The target is the YDG domain of Arabidopsis thaliana SUVH5, a histone H3 lysine-9 methyltransferase.

Target sequence: GTVPGVEVGDEFQYRMELNLLGIHRPSQSGIDYMKDDGGELVATSIVSSGGYNDVLDNSDVLIYTGQGGNVGKKKNNEPPKDQQLVTGNLALKNSINKKNPVRVIRGIKNTTLQSSVVAKNYVYDGLYLVEEYWEETGSHGKLVFKFKLRR

Starting minibinder sequence: SKRRRIIKMLIAEELAKGNEEVIDFDADDDDGDEDDDDGDPYLRYKRKRYKKLRKKNQKRLEKLLQ

Predicted structure:
Amino acid sequence: GTVPGVEVGDEFQYRMELNLLGIHRPSQSGIDYMKDDGGELVATSIVSSGGYNDVLDNSDVLIYTGQGGNVGKKKNNEPPKDQQLVTGNLALKNSINKKNPVRVIRGIKNTTLQSSVVAKNYVYDGLYLVEEYWEETGSHGKLVFKFKLRR
Amino acid sequence: SKRRRIIKMLIAEELAKGNEEVIDFDADDDDGDEDDDDGDPYLRYKRKRYKKLRKKNQKRLEKLLQ
């Protein structure tokens, strides 16, 4: 749901700010979730890593890639594997039928500074509904989940 | 808002204490481009520190809002 005192377009610098405001609680995970009254996981917020350009495009649709499967890990002793419908991925799937709102925060990595500090912004982009999900074969040949969210 | 101003103050205090590495803890955008060390003790330490600072500052926020 909405969070008092937080408006669409608001920017933040630190993950802990998102947590203290109650927008997005995890330190690392891009998907926050809770159990509903029936004990099912339902999503409450997501952080999208490529989202700044989507905000600039004024699109009301976001395609979000699921978590897991060692995406982004490149060592031989941790090979890519299929993503699983557990934890955050399951929560997003369950939110399709639950039709609960999901807060979307878009993260931007800013590397233009020559100092030792990489500036990062998070932009609150409002409430979305998860409409559907599907599977794709990633570039590594393994299953990834995609979720379509709409403002 | 008062809530946001208090949060900015709490973050500034943690920065002054040298805790920026914990409050600036980057989740690496869910794409999994994290540190490659499985069960890395440093990441485990940072996650625990983050949770501890979060709980402390949540309590301080609630007290200051009353």

All structures, and all verdicts on whether a swap helps or hurts binding, are computed rather than measured.

What do D30E, R54Q and N57L do to the starting binder?

Prediction: The mutant ranks far better and becomes the running best. In binder helix 3, Leu57 reaches target Met16 as well as Leu20, while Gln54 touches Met16 and hydrogen-bonds to target Asn19. In the binder's loop, Glu30 meets target Ser49. Leucine plausibly suits the nonpolar patch better than asparagine, but no swap is tested alone.

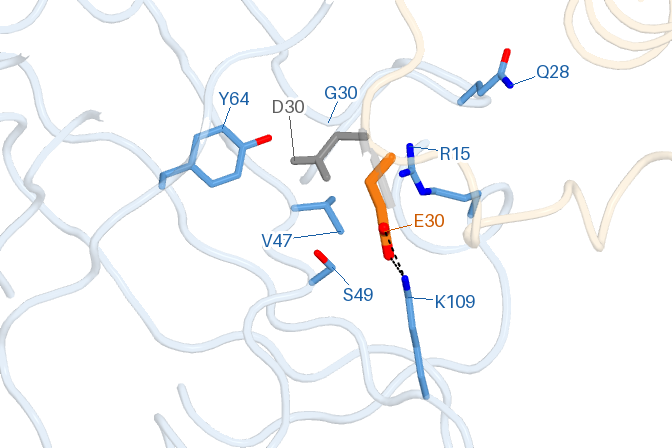
D30E, old side chain gray and new orange, with target Gly30 and Ser49 in blue. Here and below, any dashes link polar atoms that lie close in one sampled model; the discussion ignores those that don't recur across predictions.

How does the running best respond to I23E, D33N and D37Q?

Prediction: The swaps are predicted to be neutral and are not kept. The pose shifts, with binder residue 23 trading target Met16 for Tyr14, and residue 33 leaving target Gln67 and Thr87 for Lys75. Binder Val22 now meets Met16, perhaps compensating for the lost isoleucine.

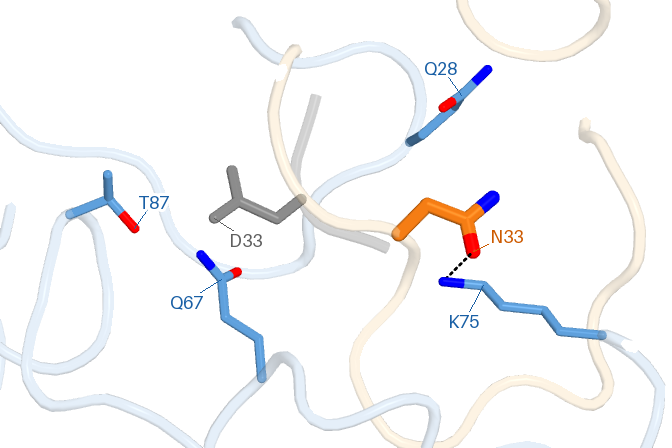
D33N with target Gln67, Lys75 and Thr87.

What happens with I23W, D33S and Q58I?

Prediction: This mutant ranks worse and is dropped. Binder Trp23 touches target Tyr14 and Met16, but the pose shifts and binder Ile11 loses Met16. Binder Ser33 lacks the aspartate's hydrogen bond to target Thr87, while Ile58 stays against target Leu20. The neutral mutant containing D33N also lost that bond, so tryptophan's bulk may be the problem, though no swap is isolated.

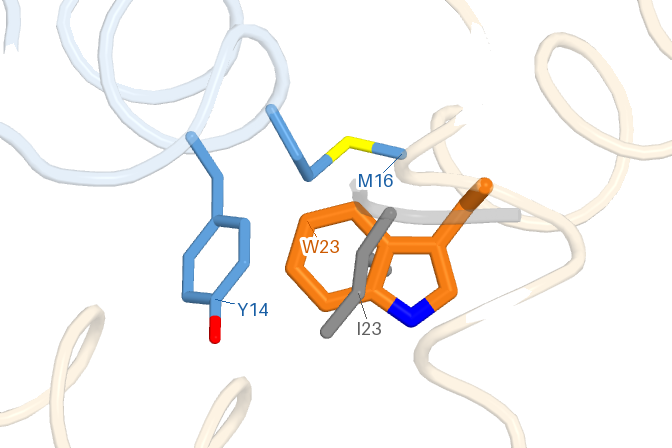
I23W with target Tyr14 and Met16.

How do E34D and Q54M fare?

Prediction: The ranking holds about level, so the running best stays. Binder Asp34, though shorter than glutamate, still hydrogen-bonds to the backbone of target Ser27, Gln28 and Ser29. Binder Met54 gives up the hydrogen bond to target Asn19 but reaches Leu20, possibly an even trade.

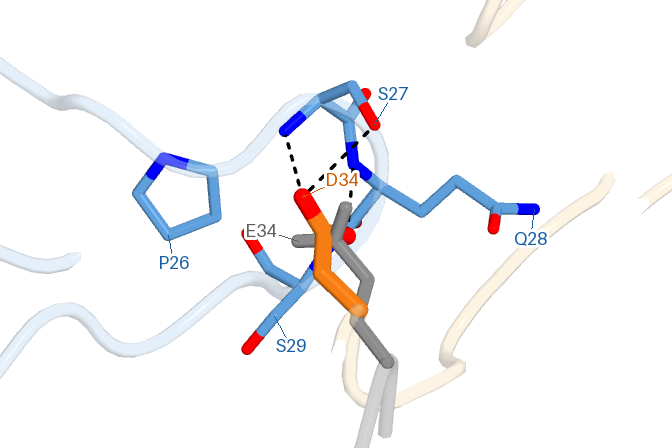
E34D with target Pro26, Ser27, Gln28 and Ser29.

What if E34D comes with Q54E and L57M?

Prediction: The modelled interaction is about as strong, and nothing is kept. Binder Glu54 and Met57 preserve their predecessors' contacts with target Met16, Asn19 and Leu20. In a shifted pose, binder Asp34 bonds to target Gln67 and Thr87 instead, suggesting that the loop has more than one workable placement.

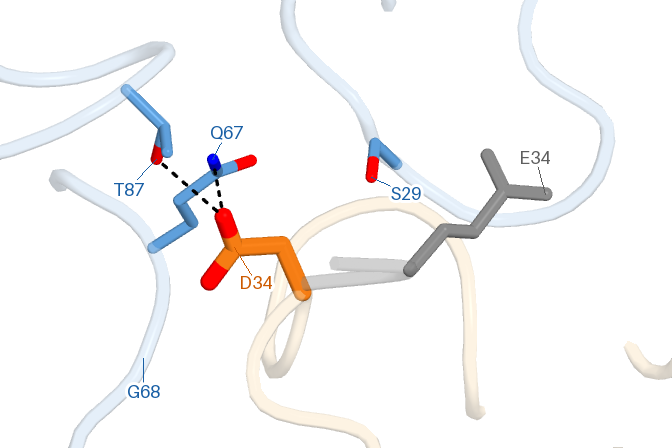
E34D with target Gln67 and Thr87, the old binder laid onto the new pose.

What follows from the loop swaps D28Q, D31I and D40Q?

Prediction: They are predicted to be neutral and are set aside. Three largely idle binder aspartates give way to residues with partners: Gln28 bonds to target Ser49, Ile31 lies against target Gln28, Ser29 and Val71, and Gln40 meets target Lys74. However, the pose moves and binder Glu34 loses hydrogen bonds, which may cancel the gains.

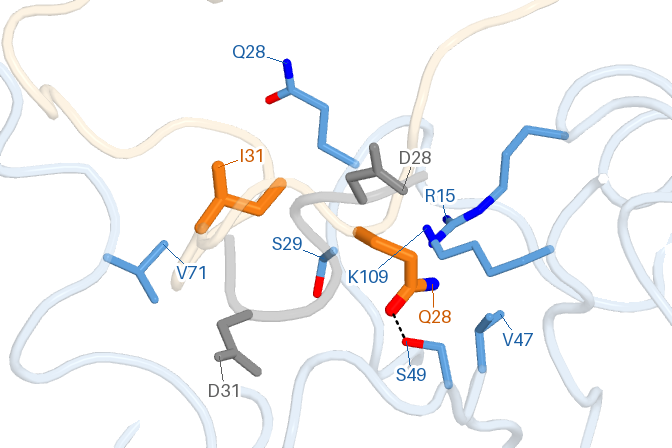
D31I and D28Q with target Ser29, Ser49 and Val71, the old binder overlaid on the new pose.

Where does a mutant with K2E, E30D and E34D rank?

Prediction: It lands near the running best, which stays. Binder position 2 has no lasting target contact with either charge. Binder Asp30 gains hydrogen bonds to target Ser49 and Tyr64, and Asp34 retains the glutamate's backbone bonds. Lost contacts between helix 3 and target Met16 may offset the additions.

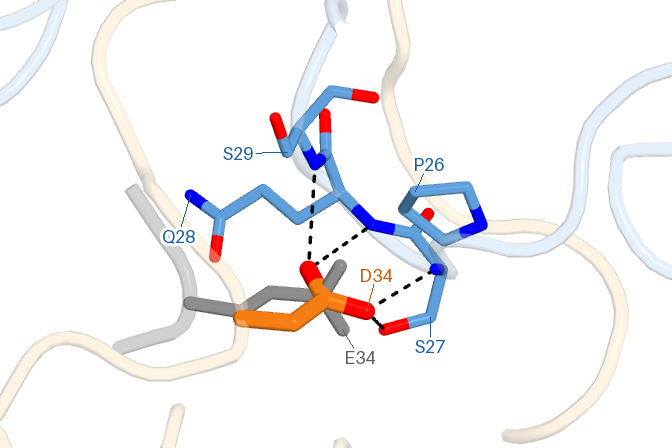
E34D beside target Pro26 through Ser29.

What is the effect of I11V, E30P and Y50F?

Prediction: By the model, binding is about equally likely, and the swaps are not kept. The smaller binder Val11 retains target Tyr14 but loses Met16. Lacking a hydroxyl, binder Phe50 forfeits hydrogen bonds to the backbone of target Arg15 and Met16, though its ring touches both. New backbone bonds, including one from binder Pro30 to target Gly30, may compensate.

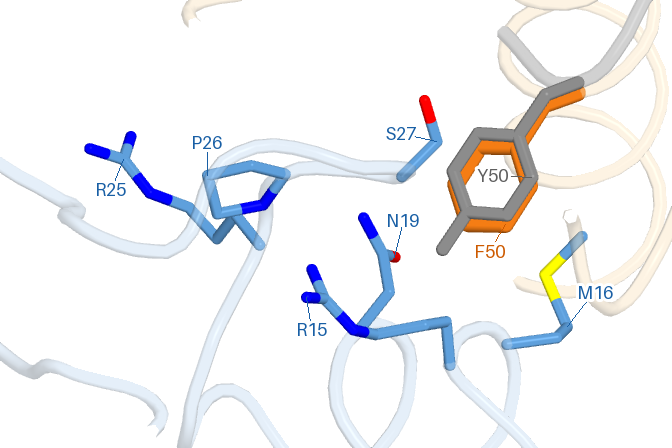
Y50F with target Arg15, Met16, Asn19 and Ser27.

How does the binder take K8Y, D31K and E34Q?

Prediction: The set is predicted to impair binding and is discarded. Binder Tyr8 loses the lysine's salt bridge to target Glu17, and Gln34 lets go of target Pro26 and Ser27, although Lys31 gains a backbone bond to target Gly68. An uncharged amide may hold the target's backbone less well than a carboxylate, but the swaps' effects cannot be separated.

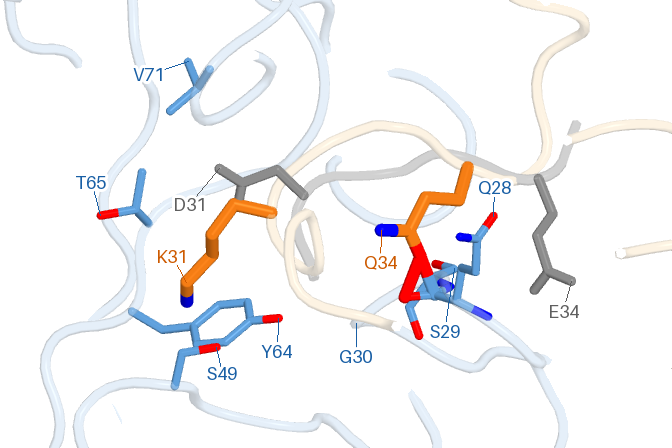
E34Q and D31K with target Gln28, Ser29 and Val71.

What about R4K and K8A in helix 1?

Prediction: The pair is predicted to be neutral and is not adopted. Binder Lys4 preserves the arginine's salt bridge to target Asp10, whereas Ala8 abandons the one to target Glu17. That second bridge seems dispensable, though a new one between binder Asp26 and target Arg15 could mask its loss.

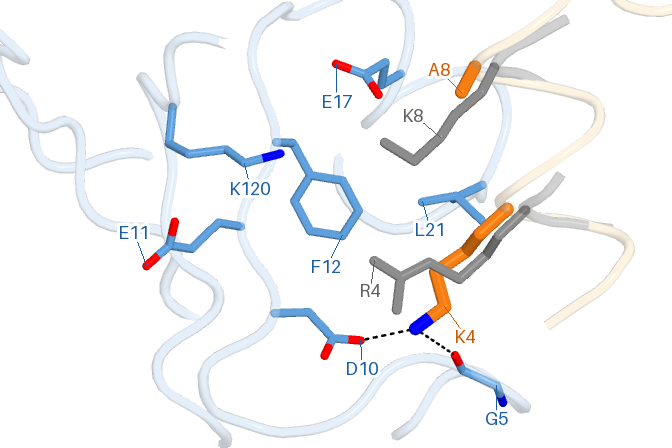
R4K and K8A with target Asp10, Glu17 and Leu21.

What comes of R3W, A27V and Q58K?

Prediction: The modelled interaction gets weaker, so the running best stands. Binder Trp3 adds target Val3 to its Leu21 contact, but Val27 only grazes target Tyr122, where alanine rested. Binder Lys58 largely withdraws from target Leu20. These loosened contacts may outweigh what the tryptophan adds.

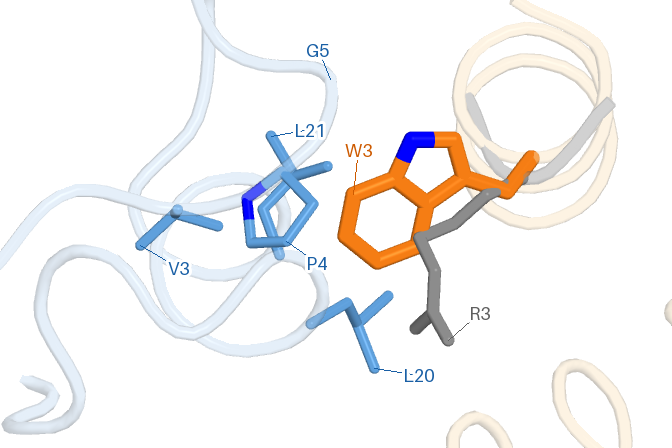
R3W with target Val3, Leu20 and Leu21.

How do K8H, D29R and D37W compare with the running best?

Prediction: They rank about the same and are left behind. Binder His8 replaces the salt bridge to target Glu17 with a hydrogen bond. Binder Arg29 still contacts target Gln28 but brings a like charge near Lys75. Binder Trp37, like the aspartate before it, finds no steady partner, so its large ring probably contributes little.

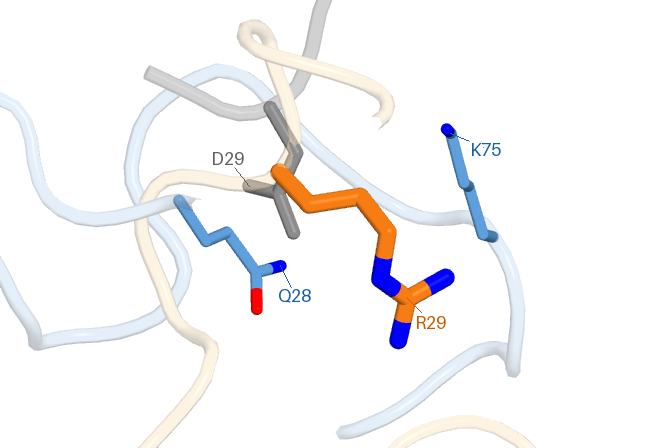
D29R with target Gln28 and Lys75.

What changes with E30Y, D40Y and Q58R?

Prediction: The ranking hardly moves, and none is kept. Binder Tyr30 leaves target Ser49 for Gln28 and Ser29, while Tyr40 only brushes target Lys74 and Lys75. Binder Arg58 stays against target Leu20 and hydrogen-bonds to Asn19, but binder Gln54 loses its own bond there, so contacts seem mostly redistributed.

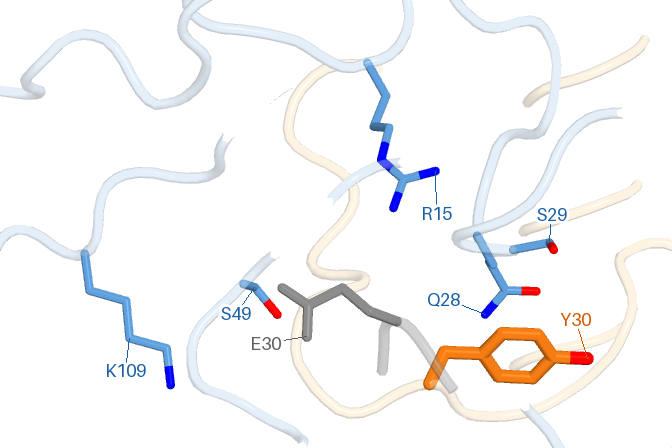
E30Y with target Gln28, Ser29 and Ser49.

What does the model make of I7V, I23L and Q54R?

Prediction: The combination is predicted to be neutral and is not retained. Binder Val7 touches target Glu17, Leu20 and Leu21, just as isoleucine does. Binder Leu23 adds target Tyr14 and a backbone bond to Met16. Perhaps balancing this, binder Arg54 lacks the hydrogen bond to target Asn19, and binder Gln58 slips off target Leu20.

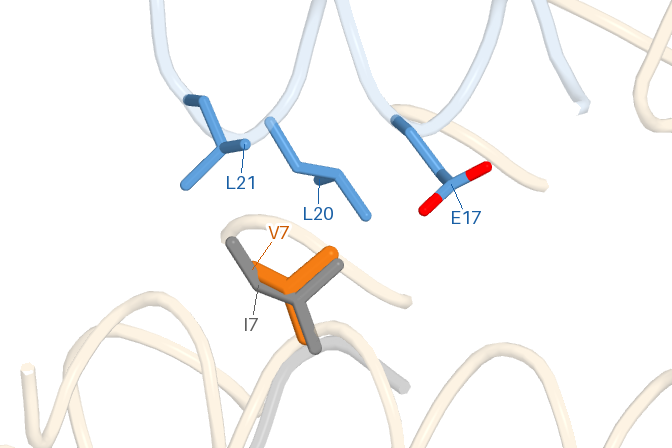
I7V with target Glu17, Leu20 and Leu21.

What if I7V is paired with Q58M?

Prediction: This mutant is more likely to bind, by the model, and becomes the running best. Binder Val7 keeps the same neighbours, while Met58 replaces a polar amide against target Leu20, which binder Leu61 now also reaches. Fuller nonpolar cover of Leu20 is a plausible reason. Still, Q58M is not isolated, and nonpolar Ile58 appeared in a mutant that ranked worse.

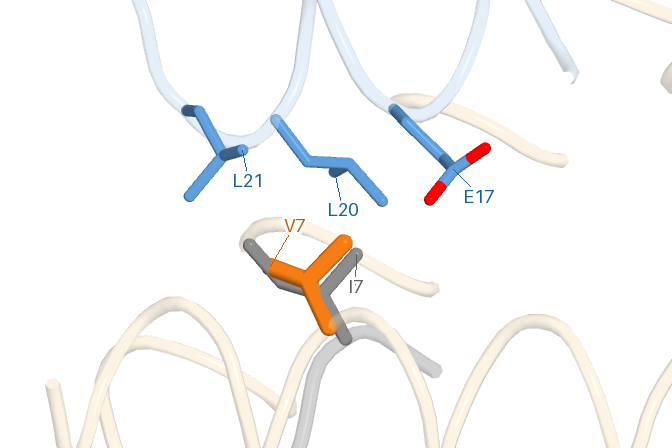
I7V beside target Glu17, Leu20 and Leu21.

How do L15V, E20G and G32V fare?

Prediction: The modelled interaction is essentially unchanged, and the swaps are not kept. Binder Val15 still reaches target Tyr14, but Gly20 loses the glutamate's hydrogen bond to it. Binder Val32 settles against target Gln28 and Ser29, which glycine only skimmed, possibly making up the difference.

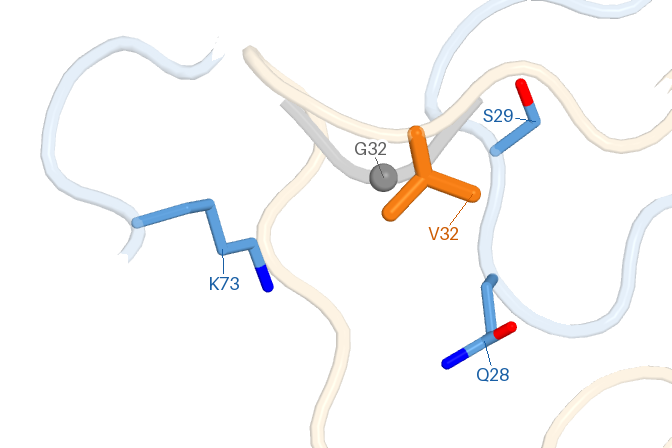
G32V with target Gln28, Ser29 and Lys73.

What do D24N, Y50F and Q54H do to the running best?

Prediction: They are predicted to be deleterious and are rejected. Binder Asn24 still touches target Tyr14, and His54 preserves the bond to target Asn19. Binder Phe50 loses the bond to target Met16's backbone, but Y50F was tolerated in an earlier mutant. The local contacts do not clearly explain the drop; losses elsewhere, such as binder Leu61 leaving target Leu20, may contribute.

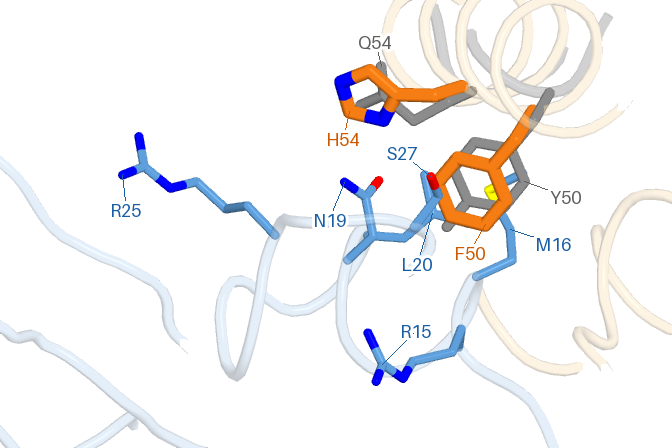
Y50F and Q54H with target Arg15, Met16 and Asn19.

What results from I23L, D26G and E34D?

Prediction: The swaps are predicted to improve binding and are kept. Binder Leu23 retains target Tyr14 and Met16 and adds a backbone bond to Met16. Binder Asp34 extends its backbone bonding from target Ser27 and Gln28 to Ser29. Binder Gly26 has no steady contact but may help the loop settle. I23L and E34D each appeared in neutral mutants, so the benefit may depend on context.

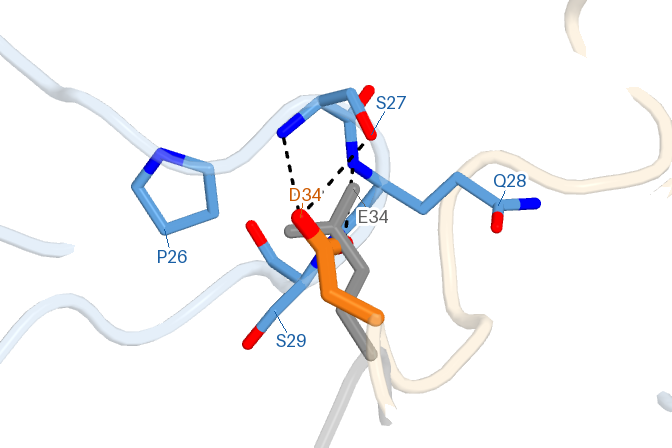
E34D with target Pro26, Ser27, Gln28 and Ser29.

This mutant is the overall best and ranks far better than the start, carrying I7V, I23L, D26G, D30E, E34D, R54Q, N57L and Q58M.

Final sequence: SKRRRIVKMLIAEELAKGNEEVLDFGADDEDGDDDDDDGDPYLRYKRKRYKKLQKKLMKRLEKLLQ

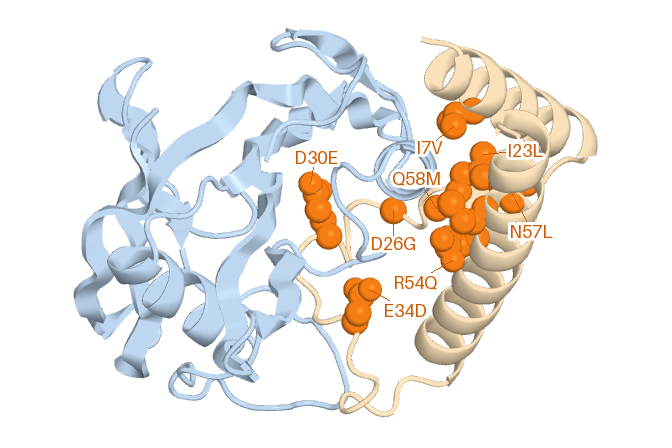
The final complex, target pale blue and binder pale orange, with side chains that differ from the start as orange spheres.

The predictions favor nonpolar cover of target Tyr14, Met16, Leu20 and Leu21, supplied by moderately sized side chains at binder positions 7, 11, 23, 57 and 58 and an aromatic ring at 50. Around that patch, they favor a positive residue at binder position 4 for target Asp10, glutamine at 54 for target Asn19, and a carboxylate at 34 for the backbone of target Ser27 through Ser29. Extra loop contacts alone seldom help. The tentative things to avoid, each seen only alongside other swaps, are a bulky ring at binder position 23, loss of the charge at 34, and swaps that loosen the hold on target Leu20.